# An antibody Fv against a DUF6462 family protein

A phenylalanine on one of the target's helices lies against the antibody's second heavy-chain loop, in a site that also holds tyrosines and acidic residues. The target is a DUF6462 family protein from Butyrivibrio sp. AE3004, or possibly one domain of it.

Target sequence: MREGSRARYKEQLKLAKEQGARLLRVKVAEDYFGLARTTLMKYANDCDAVIEVNNNMVWIDREVLENYLLSFRKATSF

Starting antibody Fv: VH: EVQLVESGAEVKKPGSSVKVSCKASGGTDSNYPLTWVRQAPGQGLEWVGGFAPSINAANYAQKFQGRVTITADESTSTAYMELTSLTSEDTAVYYCARGFRRKSKKAPPWGQGTLVTVSS VL: DIQLTQSPSSLSASVGDRVTITCQASQDISYYLNWYQQKPGKAPNLLIYDASSLVTGVPSRFRGSGSGTDFTFTISSLQPEDIATYYCQQTYVPYYTFGQGTRLEIK

All structures and outcomes here are computed predictions, and real binding may differ. HC and LC mark the binder's heavy and light chains, each numbered sequentially, and residues without these marks belong to the target. Each step mutates the baseline, the best design so far.

## CDR-L3 and the heavy-chain loops

Which binds more strongly, the starting design or a variant with LC V93T and LC P94G?

The variant is predicted to be stronger, and it becomes the baseline. LC T93 rests against target N67 as the valine does. LC P94 lies against N67, Y68 and S71, whereas the glycine only grazes them. Meanwhile the backbone of LC Y92 gains a hydrogen bond to N67, and LC Y95 meets S71. Removing the rigid proline may let the loop settle along the helix, though neither mutation is tested alone.

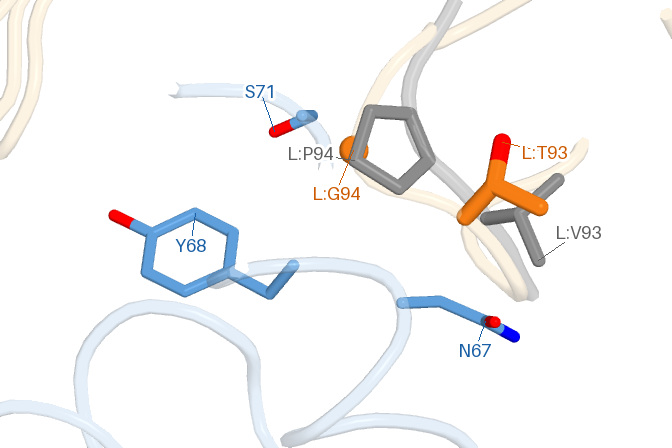
LC V93T and LC P94G near target N67, Y68 and S71, with old side chains gray, new ones orange and target residues blue. Throughout, dashed lines are the polar contacts of just the one model drawn; only those that persist from model to model count as bonds in the text.

Is a variant with HC A52W and HC K103Y likely to gain or lose affinity?

It is expected to lose a great deal. In the baseline, HC A52 sits against target F72, and HC K103 just brushes N45. The variant cannot be placed reliably, so its contacts are unknown. Tryptophan may be too large for the space beside F72, but the tyrosine could also contribute.

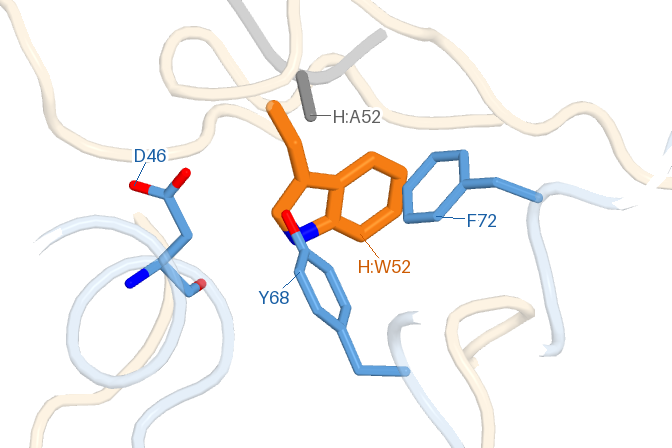
HC A52W with target D46, Y68 and F72.

Does LC G94N weaken the interaction?

Yes, the predicted interaction is far weaker. The glycine skims target N67, Y68 and S71, while asparagine yields no dependable bound arrangement. The loop may have little room here, or may need a backbone shape that glycine adopts most easily.

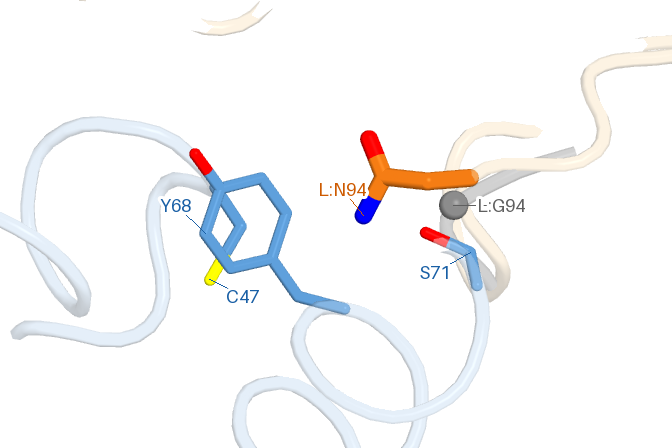
LC G94N with target C47, Y68 and S71.

Does HC A107P hurt or help binding?

Neither, as far as the prediction shows, so the baseline stays. This CDR-H3 position has no consistent target contact as alanine or proline, which may be why a stiffer backbone matters so little.

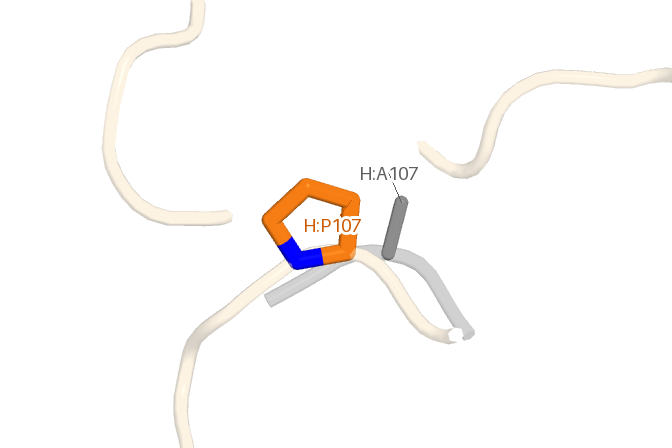
HC A107P, with no target residue near enough to draw.

## Along the helix bearing target S71 and F72

Do HC A57F and HC F100Y reduce affinity?

Yes, computed affinity falls sharply. Beforehand, HC A57 touches target F72 and HC F100 grazes D48. Afterward, the binder's placement is uncertain. Aromatic rings can stack favorably, but only where there is room, and a ring at HC position 57 may crowd F72. This step does not separate the two mutations.

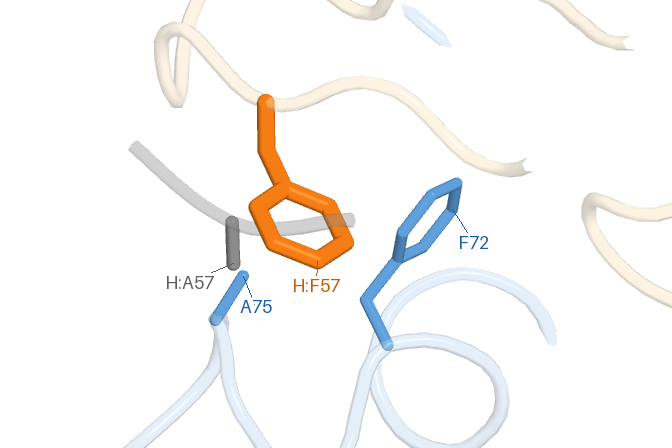
HC A57F with target F72 and A75.

Which holds the target more tightly, HC A57V or the baseline?

The baseline does, by a wide predicted margin. Valine meets target F72 just as alanine does, so the contacts alone do not explain the loss. Together with the phenylalanine variant, it suggests that even a little extra bulk fits poorly here.

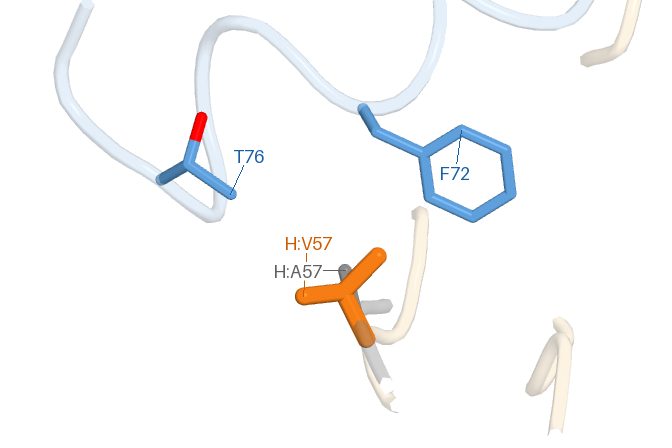
HC A57V with target F72 and T76.

Would LC Y92H with LC Y95M gain or lose affinity?

The pair is expected to lose affinity. LC H92 keeps the tyrosine's contact with target E63 and V64 and its backbone hydrogen bond to N67, but trades a hydrogen bond to E63 for one to R22. LC M95 still touches S71, while LC T93 loses contact with N67. The tyrosines may seat this loop better, though their separate roles are unresolved.

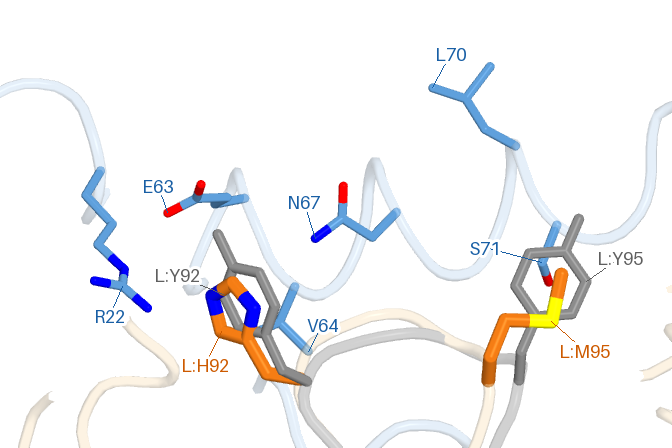
LC Y92H and LC Y95M with target R22, E63, V64, N67, L70 and S71.

Do HC S54V and HC I55L weaken the interaction?

No, the modelled interaction is essentially unaffected, and the baseline stays. HC V54 remains against target Y43 but lacks the hydroxyl with which serine bonds to D46. HC L55 keeps the isoleucine's contact with Y43 and F72 and reaches L69 in place of Y68. This stretch seems to accept a similar hydrophobic shape, although one mutation could be offsetting the other.

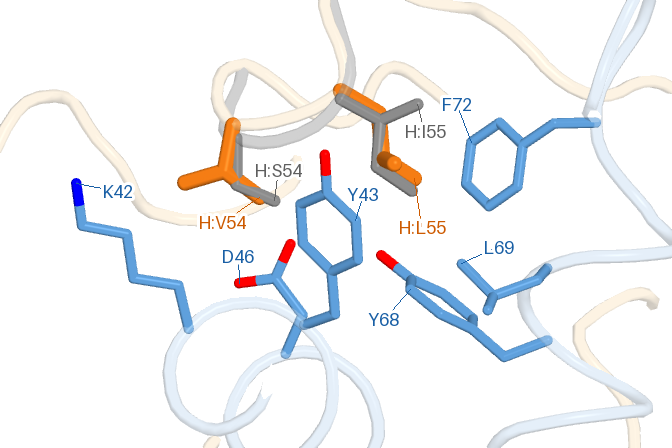
HC S54V and HC I55L with target K42, Y43, D46, Y68, L69 and F72.

Do LC G94E and LC Y95V help binding or hurt it?

They are predicted to hurt it badly. LC E94 presses against target S71, which the glycine only skims, while LC V95 loses the tyrosine's contact there. A new salt bridge from HC R102 to D48 does not make up the difference. As with asparagine, a side chain at LC position 94 may disturb the loop, and losing the neighboring ring may add to the cost.

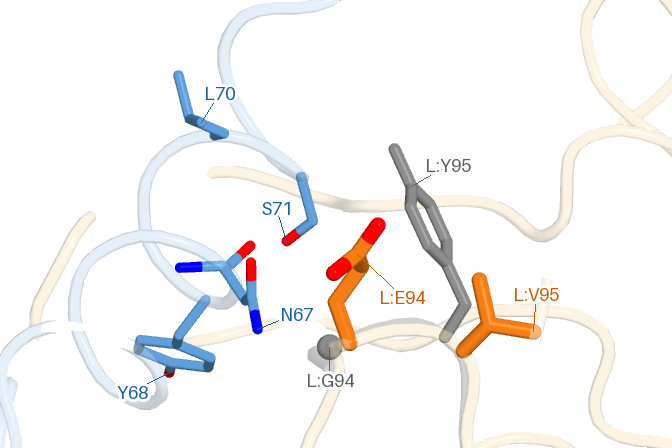
LC G94E and LC Y95V with target N67, Y68, L70 and S71.

Does HC N59M lower affinity for the target?

Yes, predicted affinity drops steeply. HC N59 hydrogen-bonds to target S71 and lies against both S71 and F72. The methionine variant has no trustworthy bound structure. Its longer, nonpolar side chain cannot reproduce the amide's hydrogen bonding, a plausible reason for the loss.

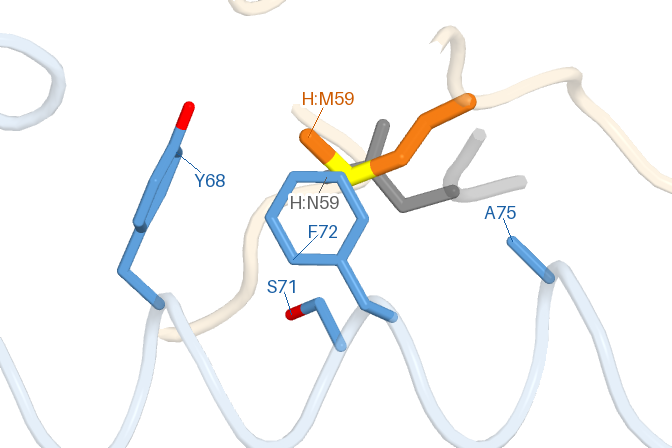
HC N59M with target Y68, S71, F72 and A75.

Which is the stronger binder, HC A57G or the baseline?

Neither, since they are computed to be about equal, and alanine is kept. Without the methyl group, contact with target F72 becomes marginal at no clear cost. Given the valine result, staying small seems to matter more here than touching F72.

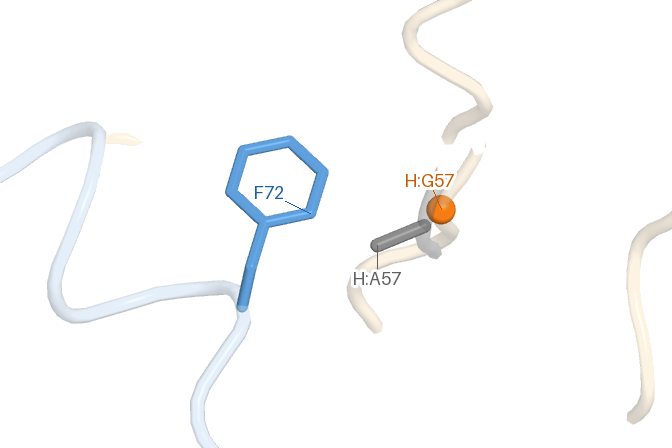
HC A57G with target F72.

## CDR-H1, the edge of CDR-H2 and the light-chain loops

Is affinity likely to rise or fall with HC P33S and LC T93I?

It is expected to fall a long way. HC P33 rests on target D46, which the serine hardly reaches. LC I93 touches N67 as threonine does. The proline may supply both contact and loop rigidity, but the bulkier isoleucine could share the blame.

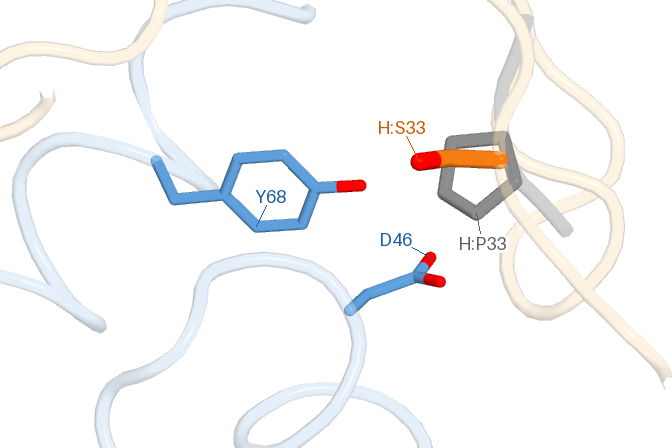
HC P33S with target D46 and Y68.

Does HC A58V loosen the interaction?

Yes, it is predicted to weaken it. The alanine has only a glancing contact with target F72, and valine instead leans on A75. An added contact need not be a gain, and the branched side chain may shift neighboring residues against F72.

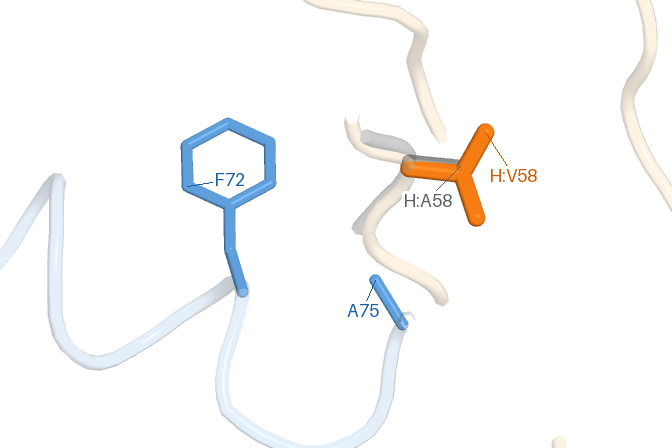
HC A58V with target F72 and A75.

Does HC A58S hurt or help?

Neither, as modelled binding is about the same, and the baseline stays. Serine grazes target F72 much as alanine does. This position appears to tolerate a small polar group better than valine's bulk.

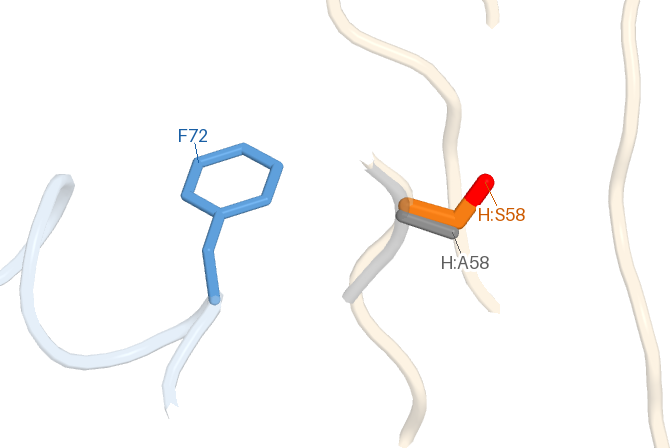
HC A58S with target F72.

Do HC P33Y and HC A58V together reduce affinity?

Yes, the predicted reduction is large. In the baseline, HC P33 meets target D46 and HC A58 brushes F72, but the variant's contacts cannot be assigned with confidence. Because HC A58V alone costs less, the tyrosine probably adds harm. Like the serine variant, this points to a preference for proline's compact, rigid ring.

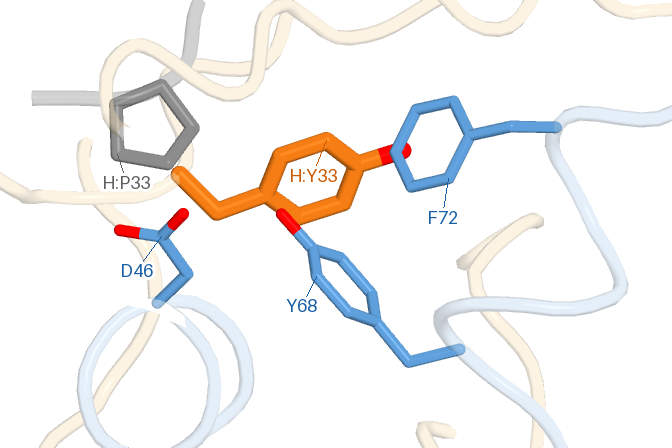
HC P33Y with target D46, Y68 and F72.

Which binds more strongly, the baseline or a variant with LC Y32M and LC G94T?

The baseline is predicted to be far stronger. There, LC Y32 hydrogen-bonds to target D61 and lies against D61 and V64, while LC G94 skims N67, Y68 and S71. No reliable placement emerges for the variant. Methionine lacks the tyrosine's hydroxyl, but replacing the glycine may be enough to explain the loss.

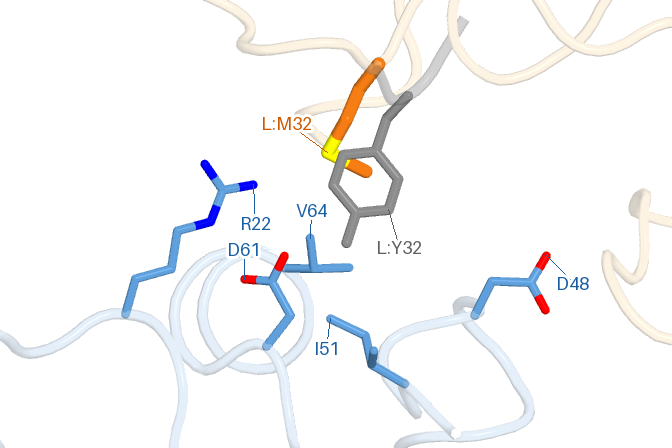
LC Y32M with target R22, D48, I51, D61 and V64.

## Around target D46

Would HC S54N with HC R101G gain or lose affinity?

Probably neither, since computed affinity holds, and the baseline stays. HC N54 keeps the serine's hydrogen bond to target D46 and its contact with Y43, and also fits against K42 and D46. HC G101 gives up the arginine's salt bridge to D46 and merely grazes D48. Either that bridge contributes little or the asparagine compensates for it.

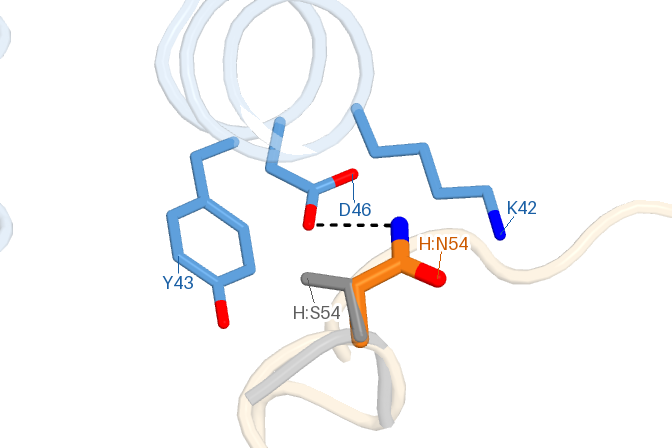
HC S54N with target K42, Y43 and D46.

Does HC G99K weaken the interaction?

No, the predicted interaction tightens, and the mutation joins the baseline. The glycine has no consistent target contact, whereas lysine reaches the backbone of target D46 and hydrogen-bonds to it. HC R101 also settles against D46 while keeping its salt bridge. A long, positive side chain plausibly suits this acidic patch near a helix end, where backbone carbonyls are often free to accept a bond.

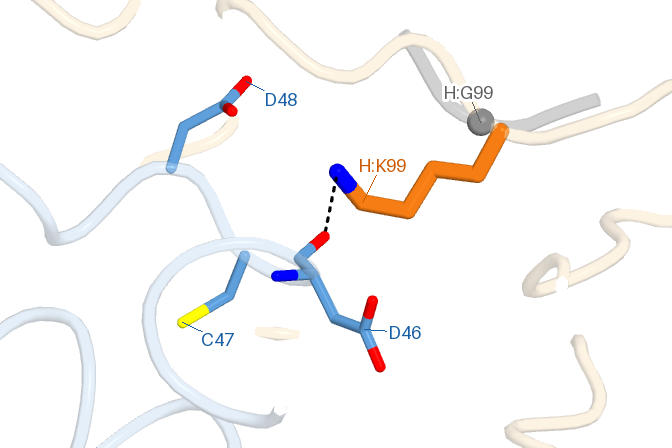
HC G99K with target D46, C47 and D48.

## The whole interface

The best design carries LC V93T, LC P94G and HC G99K. It is predicted to bind far better than the starting design, and its modelled interface is moderately confident.

Final sequence: VH: EVQLVESGAEVKKPGSSVKVSCKASGGTDSNYPLTWVRQAPGQGLEWVGGFAPSINAANYAQKFQGRVTITADESTSTAYMELTSLTSEDTAVYYCARKFRRKSKKAPPWGQGTLVTVSS VL: DIQLTQSPSSLSASVGDRVTITCQASQDISYYLNWYQQKPGKAPNLLIYDASSLVTGVPSRFRGSGSGTDFTFTISSLQPEDIATYYCQQTYTGYYTFGQGTRLEIK

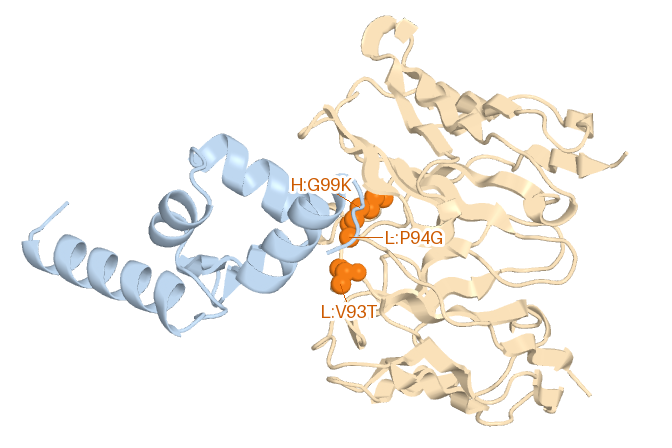
The final complex, with the target pale blue, the binder pale orange and side chains that differ from the start as orange spheres.

What does this target want from a binder?

Around target D46 and D48, the predictions favor lysine at HC position 99 to reach the backbone, and probably proline at HC position 33. HC R102 bonds to the backbone of D48 and V50 but is never varied. HC R101 can be spared, at least alongside HC S54N.

Around target Y43 and F72, they favor a close fit in CDR-H2: alanine or glycine at HC position 57, alanine or serine at HC position 58, and probably alanine at HC position 52. HC I55 supplies hydrophobic contact, with leucine tolerated alongside HC S54V, and HC N59 offers a polar amide to S71.

From target D61 to S71, they favor LC T93 and LC G94, with hydrogen bonds or ring contacts from LC Y32, LC Y92 and LC Y95, though the evidence for these tyrosines comes only from paired mutations. The clearest changes to avoid, because each lowers predicted binding on its own, are valine at HC position 57 or 58, methionine in place of HC N59 and asparagine in place of LC G94.